Scientist: The target is a Sel1 repeat domain-containing protein from Gigaspora margarita: MGNDAGTFNVGLCYKLGTGVEKDEKKAFEYYKKSAEMGVADGMYYVGEFYRLGIVVEKNIDIAFEWYPLLNHILVIEQNMNFFNGYHMINLKILKR

The starting binder is this nanobody, numbered sequentially along its chain: EVQLVESGGGLVQPGGSLRLSCAASGRTISTYLVGWFRQAPGQEREFVALIFARTGSTDYSDSAKGRFTISRDNAKNTVYLQMNSLKPEDTGVYFCAANERGSGGYAYWGQGTQVTVSS

Structure prediction before any mutation:
């Protein structure tokens, strides 16, 4: 594992297919290892895989566990897309 | 702000068991991600297990899965690591650490407790 930031970057390579064939399962494995070490980018992408059900069963509660605190608002915004149009009005109010 | 103190380490024979404690003070751990790490001489610190203290959800390294169990008692502000079927390669200093979830790593670390597995 060596470098924690390096572990995240390997995950990104598998996600994008940079130097390797794209492999979302391997991307998740490396993101997960970086997240376990507390790397915020890794935690964010582990949360996204759970939010979207990529490689793992979709689970919004687990996604919230993994998200860095700063990204918590973004997860609420994306989940609110299931509630018709009120989501975007609330975000515009918060940005003010 | 949170202080972490590990205890429960010691000398044990292969196949034996130990239970480590991570007692927290200064703040409640209920909103923290708490992890156990270990470090053998001359090696990098290695992830062992973590628990989300609010919900009790856990995650384990491959080497810990099936042998170690992380748990918490929020009323005692303490996290535990039950280690069973211990092997010589489990030898090292065990640290607990706390992450405020999204602050960019584990900001709070204990001093460590020594675990030695030898025949």
């Amino acid at each position: 594992m060596g470098n924690d930031a390096g572990t995240f970057n390997v995950g990104l390579c598998y996600k994008l297919g940079t130097g390797v064939e794209k492999d979302e399962k391997k991307a998740f494995e490396y993101y997960k290892k970086s997240a376990e070490m507390g790397v915020a980018d890794g935690m964010y992408y582990v949360g996204e895989f759970y939010r979207l059900g990529i490689v793992v069963e979709k689970n919004i509660d687990i996604a919230f566990e993994w998200y860095p605190l700063l990204n918590h608002i973004l997860v609420i915004e994306q989940n609110m897309n299931f509630f018709n149009g009120y989501h975007m009005i609330n975000l515009k109010i918060l940005k003010r | 702000e949170v202080q972490l103190v590990e205890s429960g380490g010691g000398l044990v024979q292969p196949g034996g068991s130990l239970r480590l404690s991570c007692a927290a003070s200064g703040r409640t751990i209920s909103t923290y991600l708490v992890g156990w790490f270990r470090q053998a001489p001359g090696q990098e610190r290695e992830f062992v297990a973590l628990i989300f203290a609010r919900t009790g959800s856990t995650d384990y390294s491959d080497s810990a899965k099936g042998r170690f169990t992380i748990s918490r008692d929020n009323a005692k502000n303490t996290v535990y690591l039950q280690m069973n079927s211990l092997k010589p390669e489990d030898t090292g200093v065990y640290f607990c650490a706390a992450n405020e979830r999204g602050s960019g790593g584990y900001a709070y670390w204990g001093q460590g407790t020594q675990v030695t597995v030898s025949s």

All structures and binding effects here are computed, and none is measured by experiment.

The first mutant changes the binder's leucine 50 to histidine and phenylalanine 52 to aspartate, both in the CDR2 loop. What happens?

Colleague: Leu50 rests against the target's Glu36 and Trp66, and Phe52 against its Glu65 and Trp66. The calculation strongly disfavors the pair and finds no reliable pose. Polar replacements probably cover Trp66 poorly, and aspartate may repel Glu65, though neither swap is isolated.

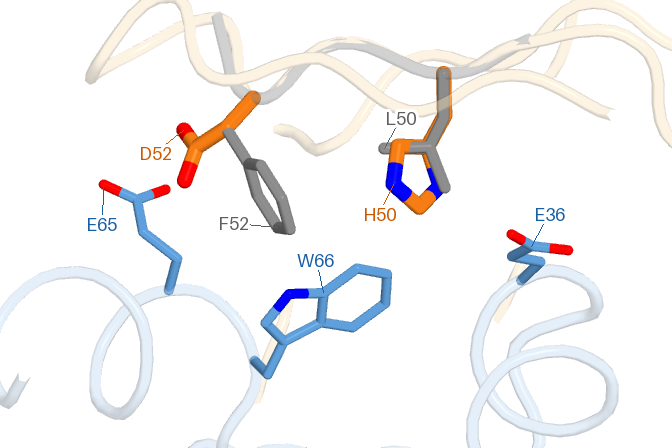
Leucine 50 to histidine and phenylalanine 52 to aspartate are overlaid on the earlier pose, with old side chains gray, new ones orange, and target Glu36, Glu65 and Trp66 blue. Here and below, any dashes link polar atoms that lie close in one sampled model; only those that persist from model to model count as bonds in the text.

Scientist: What about aspartate 59 to serine in CDR2, with tyrosine 106 to leucine in CDR3?

Colleague: Asp59 forms a salt bridge with target Lys32 but lies against the like-charged Glu36. Tyr106 hydrogen-bonds to that glutamate's backbone and contacts target Met37 and Gly38. Predicted affinity is much lower, and the binder's placement becomes uncertain. Serine lacks the charge and leucine the hydroxyl-bearing ring, so either loss could matter.

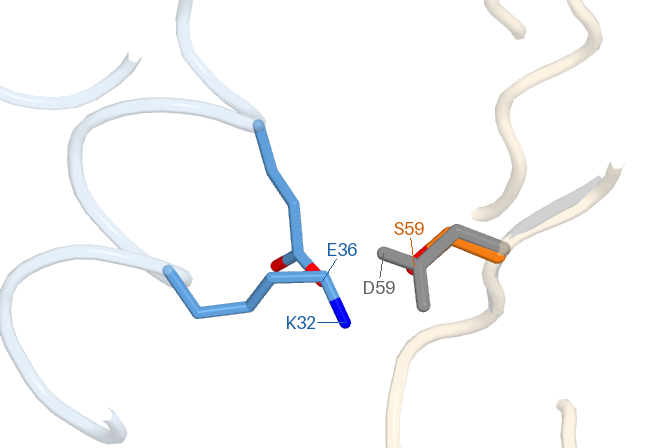
Aspartate 59 to serine is overlaid on the earlier pose beside target Lys32 and Glu36.

Scientist: How does glutamate 100 to tryptophan fare?

Colleague: This CDR3 glutamate has no consistent contact with the target. The swap is disfavored by the calculation, and no dependable pose emerges. Lost contacts don't explain it, though such a bulky ring might alter the loop's shape.

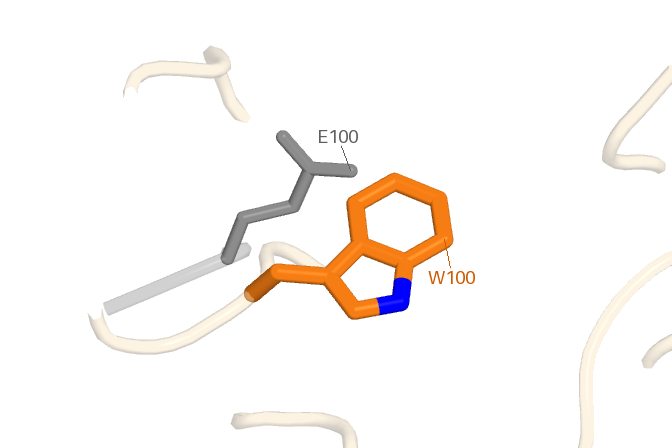
Glutamate 100 to tryptophan is overlaid on the earlier pose, with no target residue near enough to draw.

Scientist: And phenylalanine 52 to tyrosine, on its own?

Colleague: That adds a hydroxyl to the ring lying against target Glu65 and Trp66. Predicted affinity comes out far lower, with no clear docking arrangement. The hydroxyl may land where it has no room or no hydrogen-bonding partner.

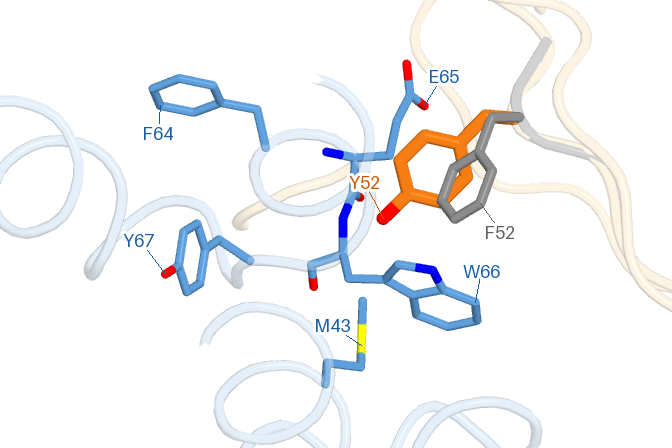
Phenylalanine 52 to tyrosine is overlaid on the earlier pose among target Met43, Phe64, Glu65, Trp66 and Tyr67.

Scientist: What does glycine 105 to serine do in CDR3?

Colleague: Gly105 shares a backbone hydrogen bond with target Gly38. Predicted affinity is about the same, so the starting design remains the running best. Serine only grazes Gly38, which suggests that the bond is dispensable.

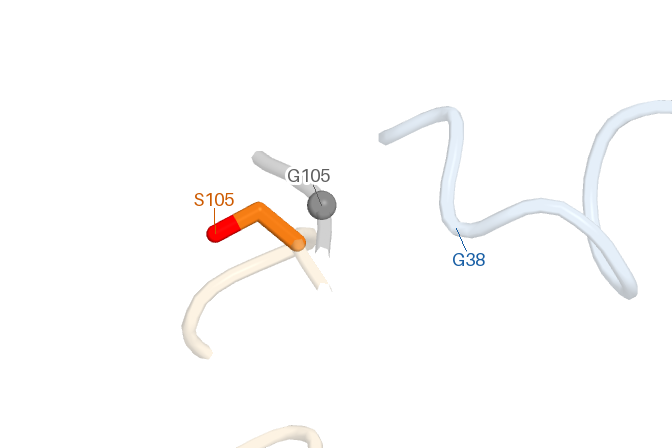
Glycine 105 to serine is shown beside target Gly38.

Scientist: In the same loop, what about glycine 102 to valine?

Colleague: Gly102 just brushes target Pro68 and Leu69. This mutant is heavily disfavored by the calculation and cannot be placed reliably. A branched side chain may crowd the target here or restrict the loop's backbone.

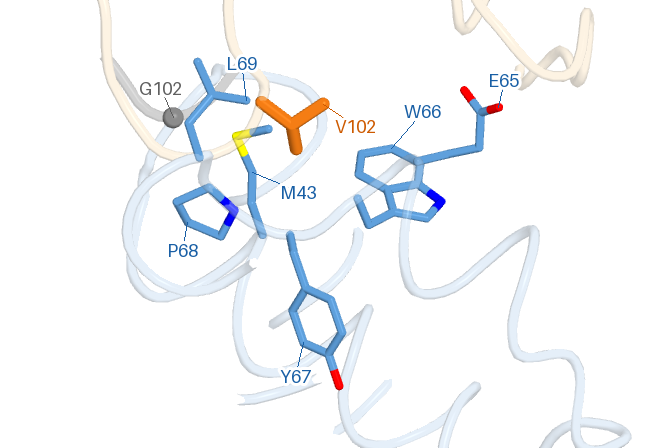
Glycine 102 to valine is overlaid on the earlier pose near target residues including Tyr67, Pro68 and Leu69.

Scientist: Suppose serine 57 to arginine comes together with glycine 105 to arginine.

Colleague: Ser57, in CDR2, has no regular partner, while Gly105 has its backbone bond to target Gly38. Predicted affinity is higher, and both swaps enter the running best. Arg57 lies against target Ile62 and forms a salt bridge with Glu65, whereas Arg105 hardly meets Gly38. The binder's Gly102 also gains a backbone hydrogen bond with target Leu69. The longer reach at 57 is a plausible cause, but this mutant doesn't separate the swaps.

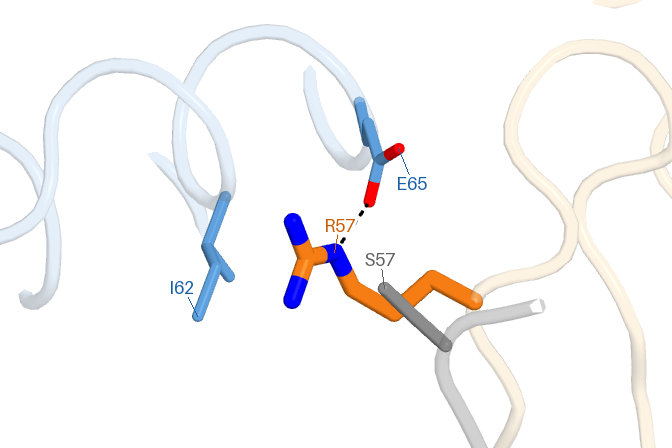
Serine 57 to arginine is shown with target Ile62 and Glu65.

Scientist: From there, what about arginine 57 to isoleucine, aspartate 59 to asparagine and glycine 102 to serine?

Colleague: Arg57 and Gly102 make the contacts just described, and Asp59 still pairs with target Lys32 close to Glu36. The calculation favors this mutant, which becomes the running best. Ile57 keeps the contact with target Ile62 without the salt bridge. Asn59 hydrogen-bonds to both Lys32 and Glu36 and rests against target Trp66. Ser102 loses the backbone bond and only skims Leu69. Meanwhile, target Glu65 gains a salt bridge with the binder's Arg101 and loses a hydrogen bond from the binder's Thr55.

A neutral amide plausibly suits a spot between opposite charges, since it can bond to both and repels neither. Still, the credit belongs to the swaps as a group.

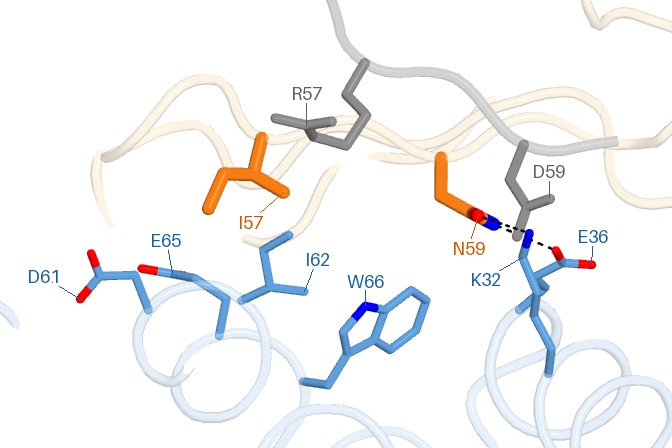
Aspartate 59 to asparagine and arginine 57 to isoleucine appear with target Lys32, Glu36, Asp61, Ile62, Glu65 and Trp66.

Scientist: How about leucine 33 to phenylalanine, threonine 55 to histidine and tyrosine 106 to threonine?

Colleague: Leu33, in CDR1, lightly touches target Met43. Thr55, in CDR2, sits against target Glu65, and Tyr106 covers target Met37 and Gly38. Far lower affinity is predicted, without a trustworthy pose. Threonine probably cannot cover what the tyrosine ring does, and the larger residues at 33 and 55 may add crowding.

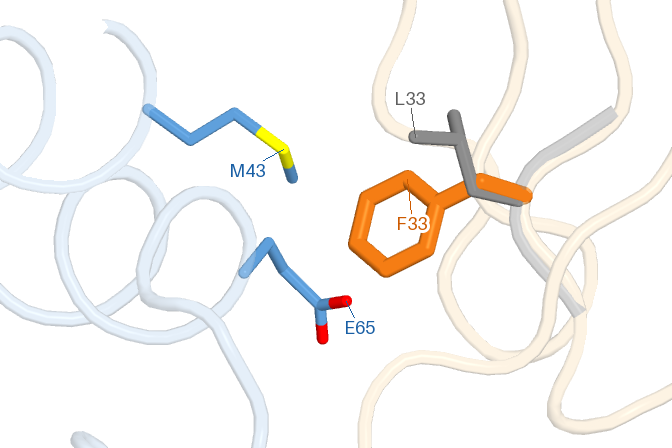
Leucine 33 to phenylalanine is overlaid on the earlier pose near target Met43 and Glu65.

Scientist: What comes of arginine 27 to lysine?

Colleague: Arg27 is in CDR1 and makes no lasting target contact. The calculation is essentially indifferent, and the swap isn't carried forward. Lysine finds no partner either, as seems reasonable for a similar side chain outside the main interface.

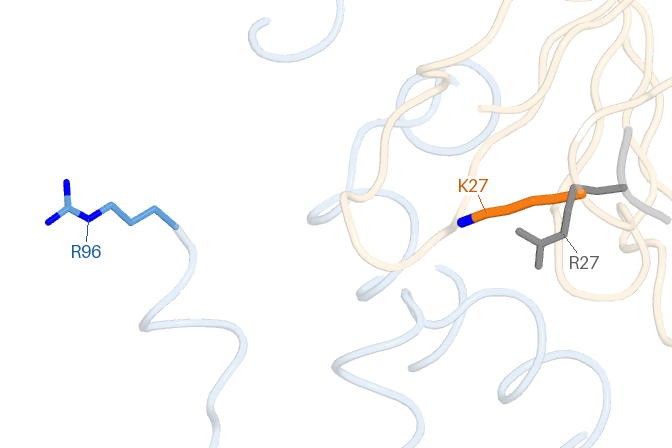
Arginine 27 to lysine is shown with target Arg96.

Scientist: And leucine 33 to tyrosine with glutamate 100 to phenylalanine?

Colleague: Leu33 has only its glancing contact with target Met43, and Glu100 has no settled partner. The pair is strongly disfavored by the calculation, leaving the pose unresolved. The old contacts explain little. Every mutant so far with an aromatic ring at either position fares worse, so bulk there may disturb the loops.

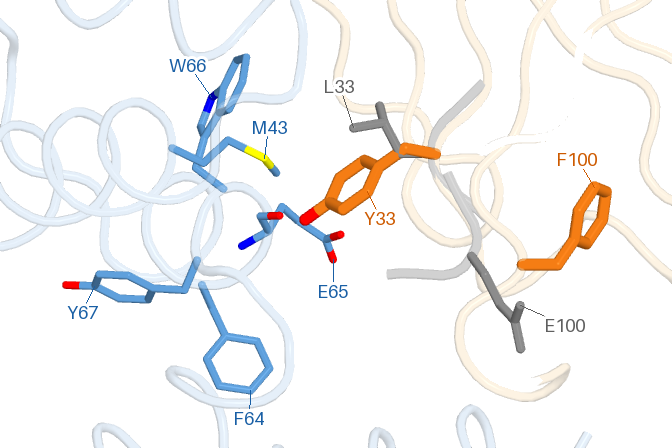
Leucine 33 to tyrosine and glutamate 100 to phenylalanine are overlaid on the earlier pose near target Met43, Phe64, Glu65, Trp66 and Tyr67.

Scientist: What about arginine 105 to glycine, the residue it starts as?

Colleague: Arg105 makes only slight contact with target Gly38. Predicted affinity is higher, so glycine returns to the running best. It too merely brushes Gly38, so the contacts don't account for the gain. The loop may accommodate a small residue more easily, which fits serine's neutral result. It also suggests that the swap at 57 drives the earlier paired gain, although the surrounding sequence now differs.

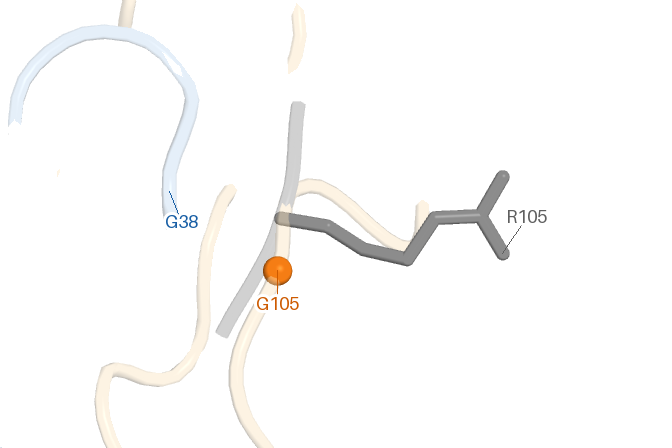
Arginine 105 to glycine is shown beside target Gly38.

Scientist: Back in CDR2, how does phenylalanine 52 to tryptophan do?

Colleague: Phe52 still lies against target Glu65 and Trp66. The calculation disfavors the swap. Tryptophan keeps those contacts and adds a hydrogen bond to the Glu65 backbone. However, the binder's Ile57 loses touch with target Ile62, and its Tyr106 loses the bond to the target's Glu36 backbone. The larger ring seems to shift the binder, costing more elsewhere than it gains locally.

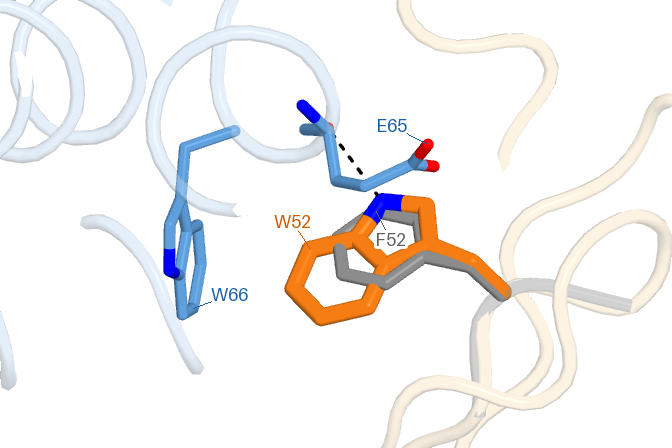
Phenylalanine 52 to tryptophan appears with target Glu65 and Trp66, the old binder overlaid on the new pose.

Scientist: Take phenylalanine 52 to valine, asparagine 59 to serine and serine 102 to alanine together.

Colleague: Phe52 contacts target Glu65 and Trp66, while Asn59 links target Lys32 and Glu36 and also meets Trp66. Ser102 now has no persistent contact. Predicted affinity is much lower, and no convincing pose is found. Valine and serine may be too short to reach these partners, though the separate effects are unknown.

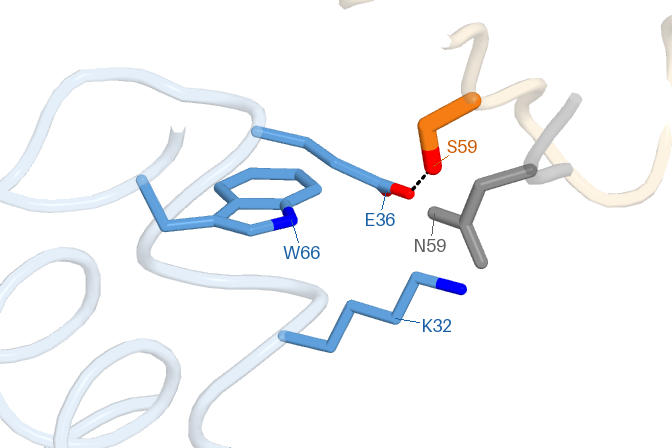
Asparagine 59 to serine is shown with target Lys32, Glu36 and Trp66.

Scientist: What of asparagine 59 to tryptophan, arginine 101 to valine and serine 102 to valine?

Colleague: Asn59 and Ser102 sit as before. Arg101, in CDR3, lies along target Glu65, forms a salt bridge with it, and shares a backbone hydrogen bond with target Leu69. The calculation disfavors this mutant by a wide margin and cannot settle its placement. Valine at 101 cannot make the salt bridge, and tryptophan is unlikely to mimic the amide. Valine at 102 is already disfavored alone in the starting design, so any of the swaps could contribute.

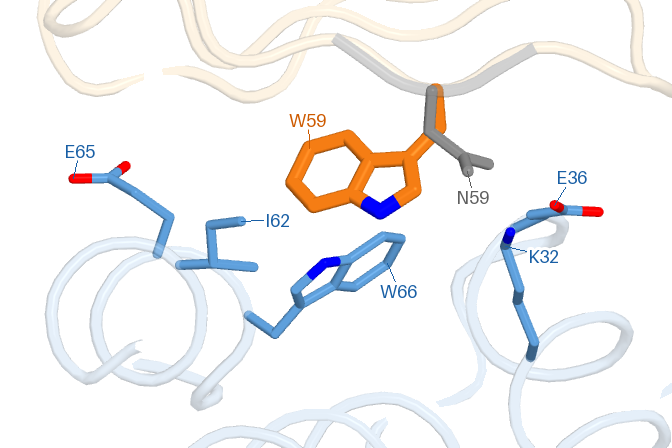
Asparagine 59 to tryptophan is overlaid on the earlier pose among target Lys32, Glu36, Ile62, Glu65 and Trp66.

Scientist: And isoleucine 57 to histidine, serine 102 to tryptophan and glycine 104 to leucine?

Colleague: Ile57 leans on target Ile62, while neither CDR3 residue holds a steady contact. Predicted affinity is far lower. His57 lies against target Glu65 instead, Trp102 meets target Leu69, and Leu104 grazes target Gly38 and Ala40. The binder's Thr55 regains its hydrogen bond to Glu65. Losing the Ile62 contact or straining CDR3 may outweigh these additions.

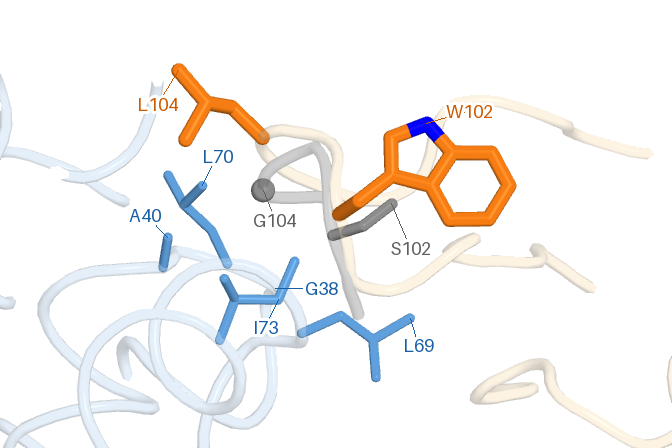
Serine 102 to tryptophan and glycine 104 to leucine appear with target Gly38, Ala40, Leu69, Leu70 and Ile73.

Scientist: What happens with glutamate 100 to aspartate and serine 102 to glycine?

Colleague: In the running best, Glu100 just reaches target Leu69, and Ser102 has no stable partner. Predicted affinity is practically unchanged, and neither swap is kept. Asp100 brushes Leu69 in the same way, and Gly102 gains no steady contact. Keeping one residue acidic and the other small probably preserves the loop.

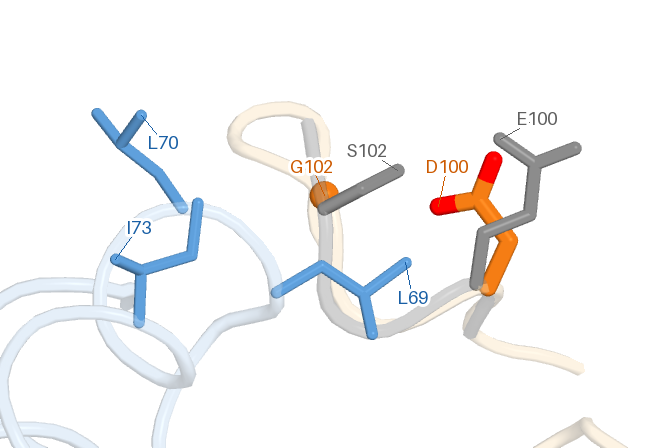
Serine 102 to glycine and glutamate 100 to aspartate appear with target Leu69, Leu70 and Ile73.

Scientist: Which design is best overall?

Colleague: It is the running best from the return to Gly105: EVQLVESGGGLVQPGGSLRLSCAASGRTISTYLVGWFRQAPGQEREFVALIFARTGITNYSDSAKGRFTISRDNAKNTVYLQMNSLKPEDTGVYFCAANERSSGGYAYWGQGTQVTVSS

Its net swaps are serine 57 to isoleucine, aspartate 59 to asparagine and glycine 102 to serine. Predicted affinity is far higher than at the start, and confidence in the modelled interface is moderate.

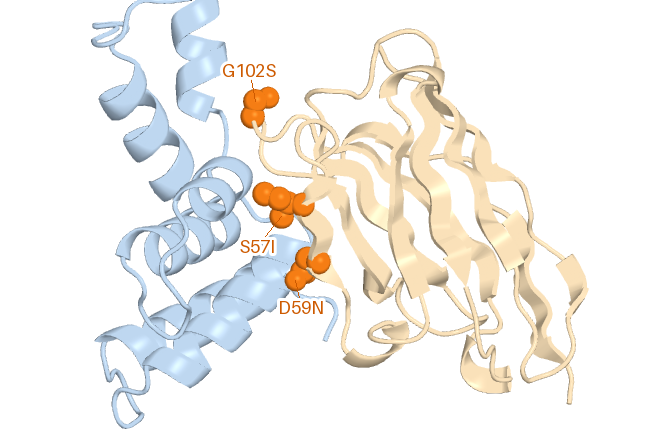
The whole final complex shows the target in pale blue and the binder in pale orange, with side chains that differ from the start as orange spheres.

Scientist: So what does this target want from a binder?

Colleague: The predictions favor hydrophobic cover for target Trp66 from the binder's Leu50 and Phe52, with phenylalanine preferred to both tyrosine and tryptophan. The favored designs also have a side chain at 57 that reaches target Ile62, and the best has a neutral amide at 59 between target Lys32 and Glu36, though neither feature is tested alone.

Target Glu65 is met by positive charge from the binder's Arg54 and Arg101, with Thr55 alongside, and Arg101 also bonds to the backbone of target Leu69. The binder's Tyr106 covers target Met37 and Gly38 and bonds to the Glu36 backbone. In the framework, Phe37 and Phe47 rest on target Met37 and Glu36, and Glu44 bonds to the backbone of target Gly2, but no mutant probes them.

Elsewhere, the predictions favor glycine or serine at binder positions 102 and 105. They argue against aromatic rings at 33 or 100, bulk at 102 or 104, serine or tryptophan at 59, and replacing Arg101 or Tyr106, although much of that evidence comes from combined swaps.